A histidine sits on a helix of the target, a RidA family protein from Actinomycetes, and is the only aromatic residue in the binding site. Past it lies a greasy patch of leucines, alanines and a methionine, bordered by a β-strand with an open edge. The structures and outcomes described here were all computed, and no binding was measured.

The target sequence: MPSGLDAQVTNIFAHVRELMHAAGGSTDDIVKMTFYLTDYRNRDALNREWVAMFPDPASRPTRQVMRADFDGATEVQADLVAILE

The starting design, a 71-residue minibinder: GPRLILERESPPGSLSAEDLAAVRAKAEAARRRGLRLNSIRLVFDDSPDPAEPPRLRVRIVYAEPGEPPDN

The two are predicted to dock like this:
Amino acid sequence: MPSGLDAQVTNIFAHVRELMHAAGGSTDDIVKMTFYLTDYRNRDALNREWVAMFPDPASRPTRQVMRADFDGATEVQADLVAILE
Amino acid sequence: GPRLILERESPPGSLSAEDLAAVRAKAEAARRRGLRLNSIRLVFDDSPDPAEPPRLRVRIVYAEPGEPPDN
């Protein structure tokens, strides 16, 4: 069973895919993603999902990872910027 | 500048059909006004009751082309 961070990261990436489609685009329209982690050193789940969503390094969006403090059980927040033509 | 903002909360796991329909409707309204997708923020938001699991909160912003992303 995945950790709380693993589950949160997996859920975020699944939702990003659904939200981009519902907004009329796809994950290919993403130009930047910023991740905020309480456990800044533990990027295994993030890196796995990142490569799965963006397997071609030549077309990957910009990625920024920041340390952040959250209340409670929250371990990750994600923001994205997309351009739909 | 003018902006359209959609905020939704869902239990962990998935967006409901109602949530997805709301996103689609807001996207269509934004397109009619010449607004473009600007940013999406996703965060697990803690329940005030610590015995409950976190909820996923989504914020979607549509703005005029070229506007900086929302923080």

The binder laid its second strand along that open edge, while its helix and third strand covered the target's helix. Each mutant was made from the working design, meaning the best binder so far, and compared with it.

The first mutant changed leucine 37 to lysine, and predicted affinity fell. On the binder's second strand, Leu37 had nestled among the target's Met20, Ala23, Ala82 and Leu84. The mutant could not be placed reliably, so its contacts are unknown, but burying a charge among these nonpolar residues was probably costly.

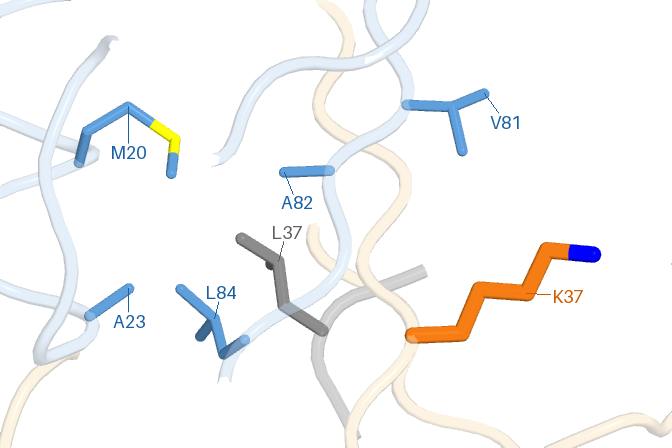
Leucine 37 to lysine, with the old side chain gray, the new one orange, and target residues including Met20, Ala23, Ala82 and Leu84 blue. The close-ups each come from a single predicted structure, whose polar contacts are dashed; the text goes by what most predictions agree on, which may be fewer bonds.

Changing phenylalanine 44 to tyrosine, further along that strand, raised predicted affinity. The old ring had rested against the target's Gln8, Asn11 and Ile12. The new one traded Ile12 for the target's Pro2 and kept a backbone hydrogen bond to its Thr74. A hydroxyl may suit this more polar end of the site. The edit entered the working design.

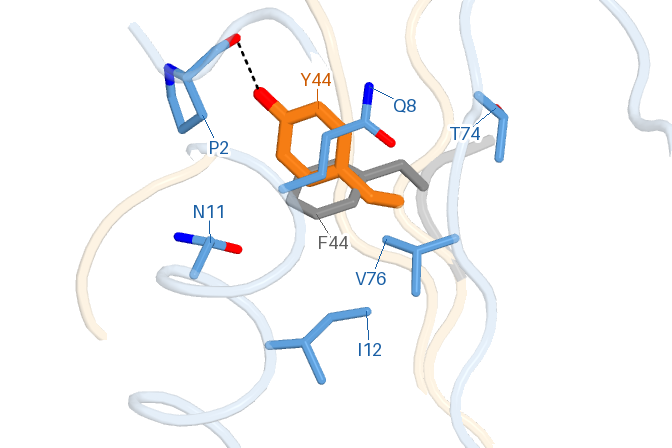
Phenylalanine 44 to tyrosine, with the target's Pro2, Gln8, Asn11, Ile12 and Thr74.

Predicted affinity fell with leucine 56 to valine, on the binder's third strand. Both side chains touched the target's His15, so no lost partner explains the drop. The shorter valine perhaps covered the ring less well.

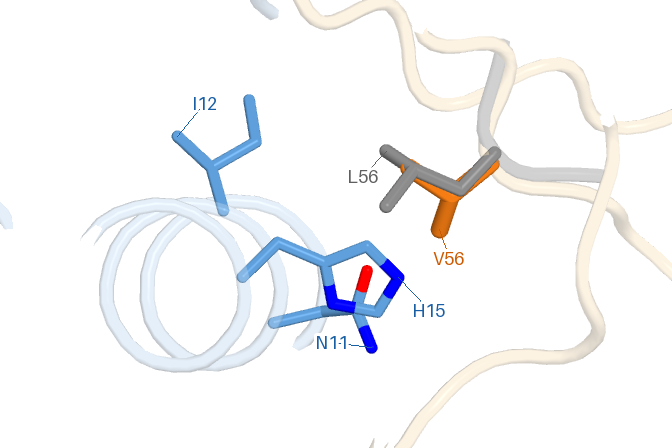
Leucine 56 to valine, beside the target's Asn11, Ile12 and His15.

Leucine 56 to tyrosine also lowered predicted affinity. Tyrosine still met the target's His15, but the binder's Leu42 lost touch with target Val16, and its Tyr44 with target Asn11. The bulky ring may have pushed its neighbors out of place. Leucine stayed.

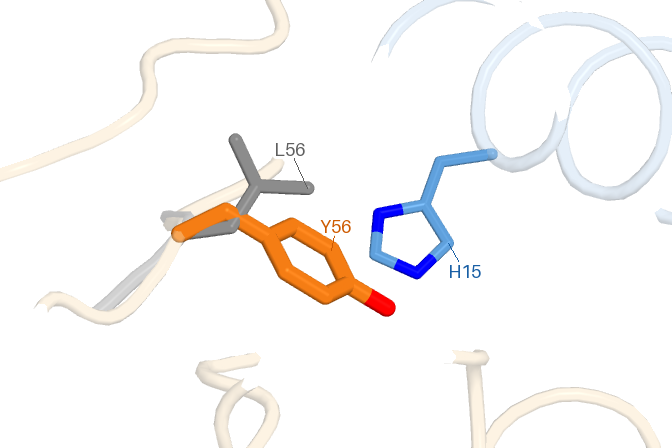
Leucine 56 to tyrosine at the target's His15, with the old binder laid onto the new pose.

With tyrosine 62 to phenylalanine, predicted affinity rose sharply. This third-strand ring had only grazed the target's Ala23, and without its hydroxyl it settled against that residue, plausibly a better match for a methyl group. The binder's Asn38 gained a backbone hydrogen bond with target Ala82, and its Arg36 came to rest on target Leu84. Some contacts at the other end disappeared, including hydrogen bonds to the target's His15 and Thr74. This mutant became the working design.

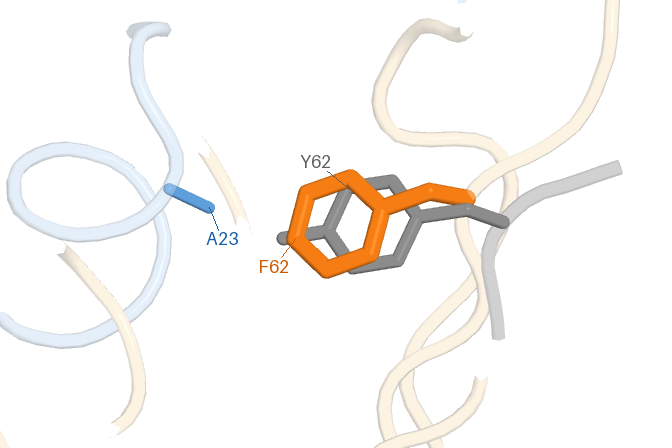
Tyrosine 62 to phenylalanine, next to the target's Ala23.

Arginine 31 to asparagine, in the binder's helix, left predicted affinity about level. Arginine had merely brushed the target's Ala23 and Gly24, and asparagine found no lasting partner. The contact between binder Arg36 and target Leu84 also lapsed, at no evident cost. The edit was not kept.

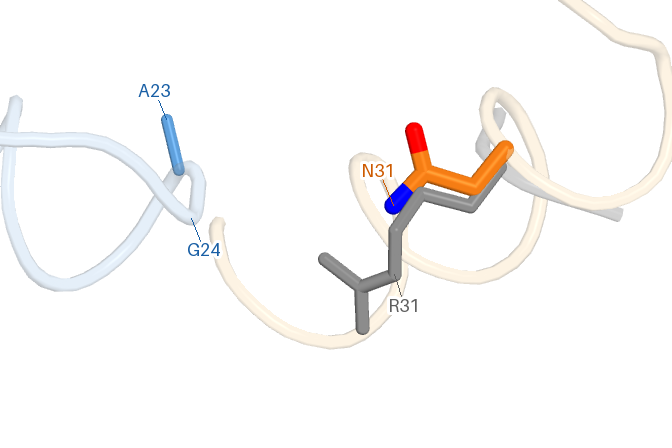
Arginine 31 to asparagine, near the target's Ala23 and Gly24.

Changing valine 23 to methionine made predicted affinity fall steeply. From the binder's helix, valine had fitted against the target's Ala22 and Ala23, whereas methionine reached to its Leu19 instead. Further off, the binder's Tyr44 exchanged a backbone hydrogen bond with target Val76 for one with Thr74. The two helices probably sat too close here for a long side chain.

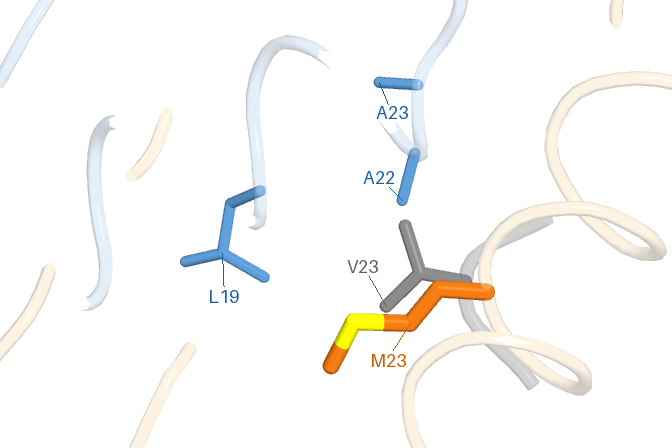
Valine 23 to methionine, with the target's Leu19, Ala22 and Ala23.

Serine 14 to threonine made little difference to predicted affinity. In this binder loop, serine had skimmed the target's Asn11 and His15, and threonine skimmed only the histidine. The added methyl apparently had little to press against, and serine was retained.

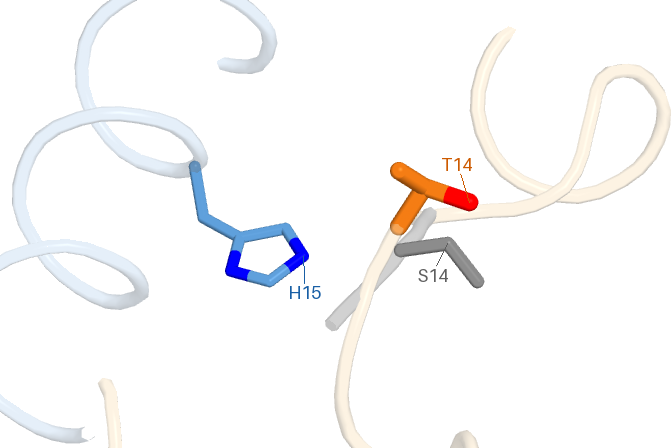
Serine 14 to threonine, beside the target's His15.

The next mutant paired alanine 27 to leucine with arginine 31 to threonine, and predicted affinity fell. On the binder's helix, Leu27 kept alanine's contact with target Ala23 and added Gly24, while Thr31 made no stable contact. The binder's Leu20 came away from target Glu18. Crowding at position 27 is a reasonable guess, since Arg31 had been replaceable before, but neither edit was tried alone.

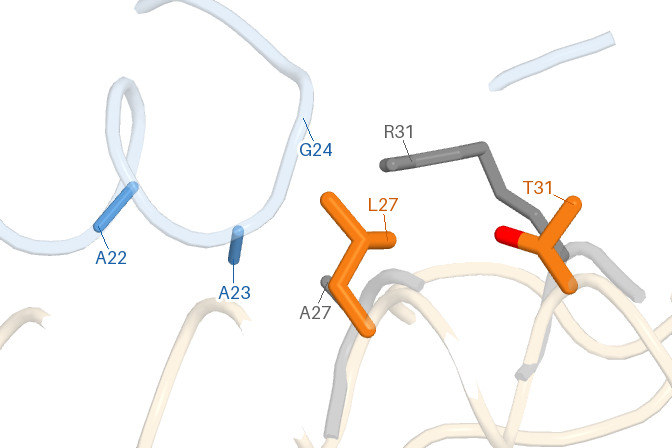
Alanine 27 to leucine and arginine 31 to threonine, with the target's Ala22, Ala23 and Gly24.

Isoleucine 40 to leucine brought a large fall in predicted affinity. In the middle of the binder's second strand, both residues lay against the target's Leu19 and Leu80 and shared a backbone hydrogen bond with the latter. The only loss, binder Arg36 against target Leu84, had been harmless before, so the contacts don't explain the result. Isoleucine branches closer to the backbone, which favors strands and may have fitted this spot more exactly.

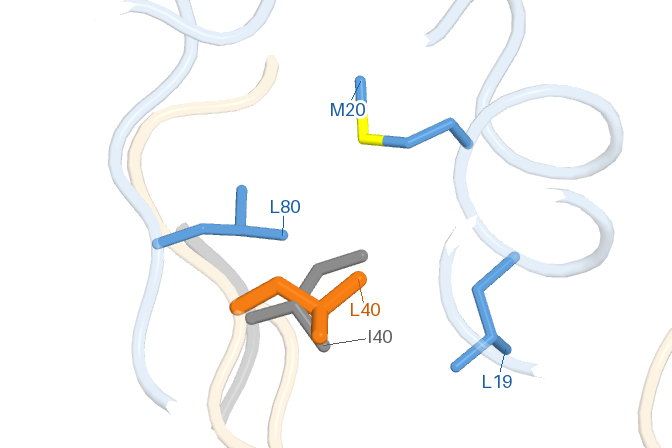
Isoleucine 40 to leucine, among the target's Leu19, Met20 and Leu80.

When leucine 15 to histidine was combined with isoleucine 40 to leucine, predicted affinity fell. The binder's new loop histidine kept leucine's contacts with the target's His15 and Leu19 and added a backbone hydrogen bond to its Glu18. Position 40 kept its partners. The fall was smaller than with Leu40 alone, suggesting that the loop edit partly compensated, but neither edit was carried forward.

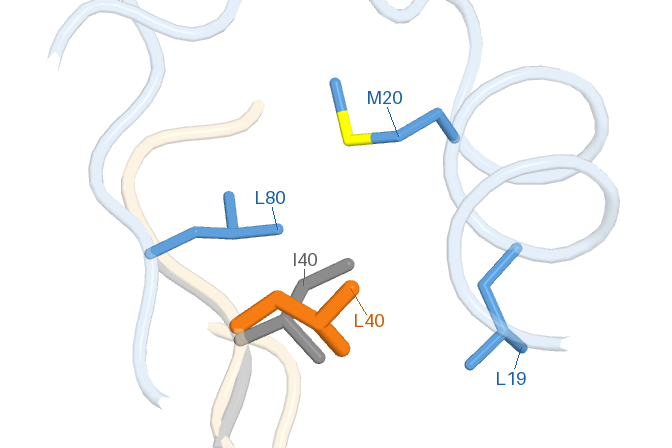
Isoleucine 40 to leucine in the double mutant, with the target's Leu19, Met20 and Leu80.

Together, aspartate 45 to valine and valine 58 to serine raised predicted affinity. On the binder's second strand, Asp45 had touched target Ala73 and hydrogen-bonded to Thr74, while valine held on to neither. On the third, Val58 had leaned on target Leu19, while serine only brushed it and His15.

Elsewhere, the binder's Gly13 gained a hydrogen bond to target His15, and its Tyr44 one to the backbone of target Gln8, although other contacts were lost, including Tyr44's backbone bond with target Val76. The interface may have resettled favorably, but the credit cannot be assigned to either edit. Both joined the working design.

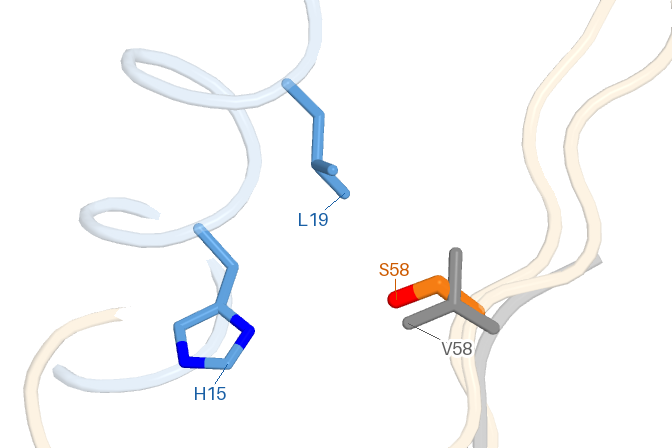
Valine 58 to serine, near the target's His15 and Leu19.

Predicted affinity held steady with serine 39 to threonine plus valine 43 to aspartate, both on the binder's second strand. Threonine firmed up serine's glancing contact with target Val81, and aspartate lay against target Gln77 as valine had. These positions may be exposed enough to accept varied side chains, or the effects may have canceled. Neither edit was adopted.

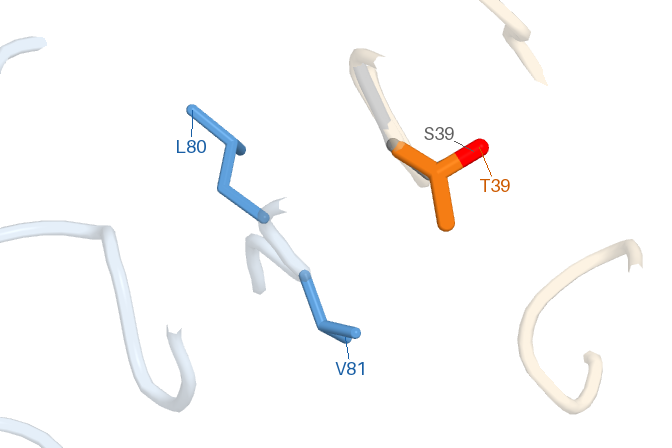
Serine 39 to threonine, with the target's Leu80 and Val81.

Two loop edits, leucine 15 to proline and serine 47 to alanine, left predicted affinity much as it was. Proline covered the same target residues as leucine, His15, Glu18 and Leu19, while position 47 had no regular partner in either form. The backbone hydrogen bond to target His15 passed from the binder's Gly13 to its Pro12, suggesting an adaptable loop. The working design was unchanged.

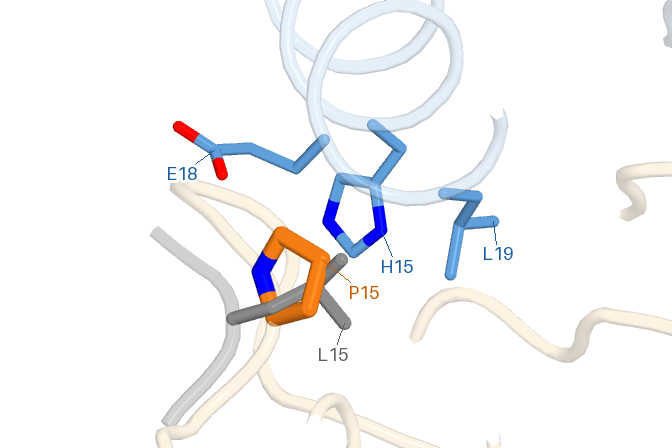
Leucine 15 to proline, with the target's His15, Glu18 and Leu19.

Arginine 24 to leucine scarcely moved predicted affinity. From the binder's helix, arginine had lain across the target's Ala22, which leucine only just reached. That contact seemed to matter little, and the edit was set aside.

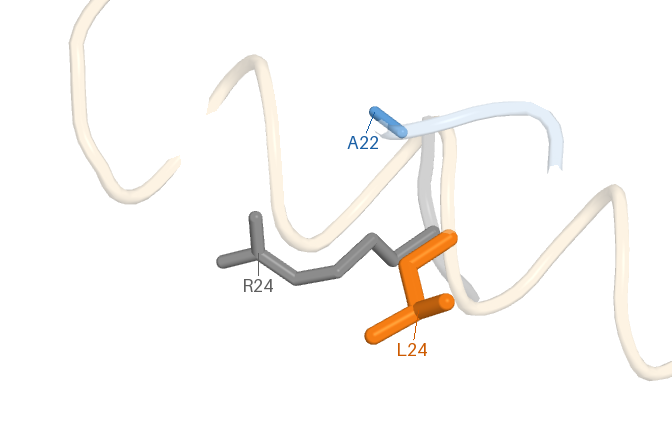
Arginine 24 to leucine, beside the target's Ala22.

For isoleucine 40 to tyrosine, predicted affinity fell a long way. Tyrosine preserved the contacts with target Leu19 and Leu80, including the backbone bond, and also reached Met20, while the binder's Leu56 lost target Ile12. A large ring with a polar tip probably overfilled this nonpolar space, so touching more residues did not mean fitting better.

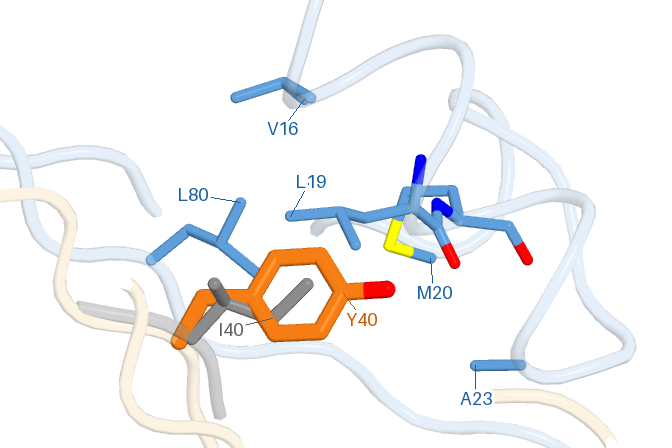
Isoleucine 40 to tyrosine, among the target's Val16, Leu19, Met20, Ala23 and Leu80.

Arginine 41 to lysine gave about the same predicted affinity. On the binder's second strand, arginine had formed a salt bridge with the target's Asp79. Lysine stayed against that residue without the bridge, so perhaps a nearby positive charge was enough, or the bridge was worth little. Arginine remained.

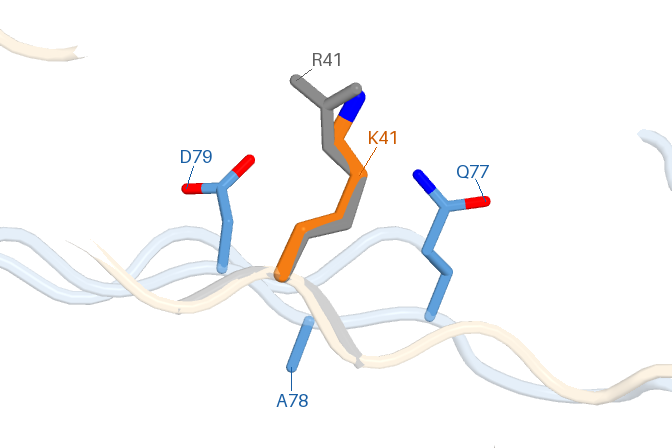
Arginine 41 to lysine, with the target's Gln77, Ala78 and Asp79.

Predicted affinity was essentially unchanged by arginine 36 to isoleucine. Early in the binder's second strand, either side chain rested on the target's Leu84, which suggests that arginine's carbon chain mattered more there than its charge. The edit was not taken up.

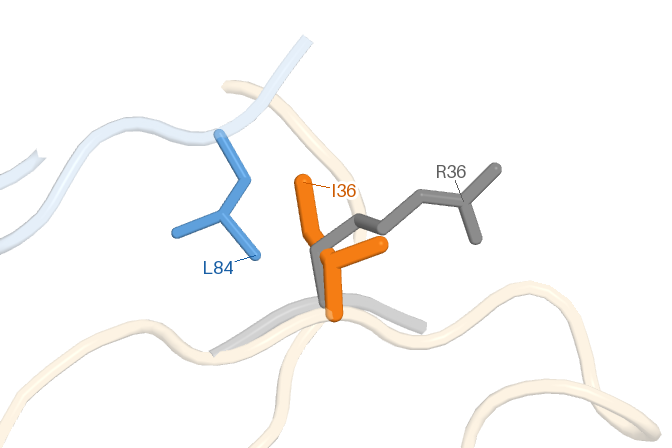
Arginine 36 to isoleucine, next to the target's Leu84.

Leucine 56 to proline sent predicted affinity sharply down. Leucine had spanned the target's Ile12 and His15, but proline kept only the histidine, and several other contacts shifted. Proline has a shorter reach and lacks the backbone NH used in strand pairing, so it may also have disturbed the binder's own sheet.

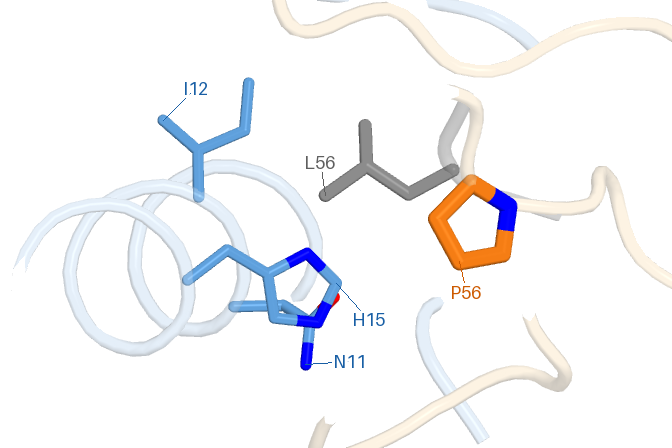
Leucine 56 to proline, with the target's Asn11, Ile12 and His15.

The best design overall carried phenylalanine 44 to tyrosine, tyrosine 62 to phenylalanine, aspartate 45 to valine and valine 58 to serine. Its predicted affinity was far above that of the start, and its interface was modelled with confidence.

Its sequence: GPRLILERESPPGSLSAEDLAAVRAKAEAARRRGLRLNSIRLVYVDSPDPAEPPRLRSRIVFAEPGEPPDN

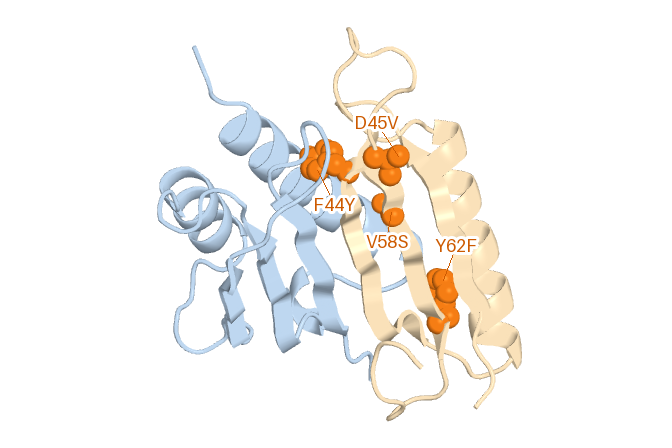
The whole final complex, with the target pale blue, the binder pale orange, and side chains that differ from the start as orange spheres.

Against this target, the predictions favor a binder that pairs with the open strand edge, joining the backbone at binder positions 38, 40 and 42 to the target's Ala82, Leu80 and Ala78. Beside that seam they favor closely fitted nonpolar side chains on the binder: leucine at 37 by target Met20, isoleucine at 40 against target Leu19 and Leu80, leucine at 56 on target Ile12 and His15, and phenylalanine at 62 on target Ala23. Tyrosine is preferred at 44, by the target's polar Gln8 and Asn11. The binder's helix does best with compact residues facing the target's alanines, valine at 23 and probably alanine at 27. Valine at 45 and serine at 58 are supported only as a pair.

Binder positions 14, 15, 24, 31, 36, 39, 41, 43 and 47 appeared more forgiving. What the predictions argue against is lysine at 37, a long side chain at 23, and a change of size or shape at 40 or 56, where even isoleucine 40 to leucine carried a heavy predicted cost.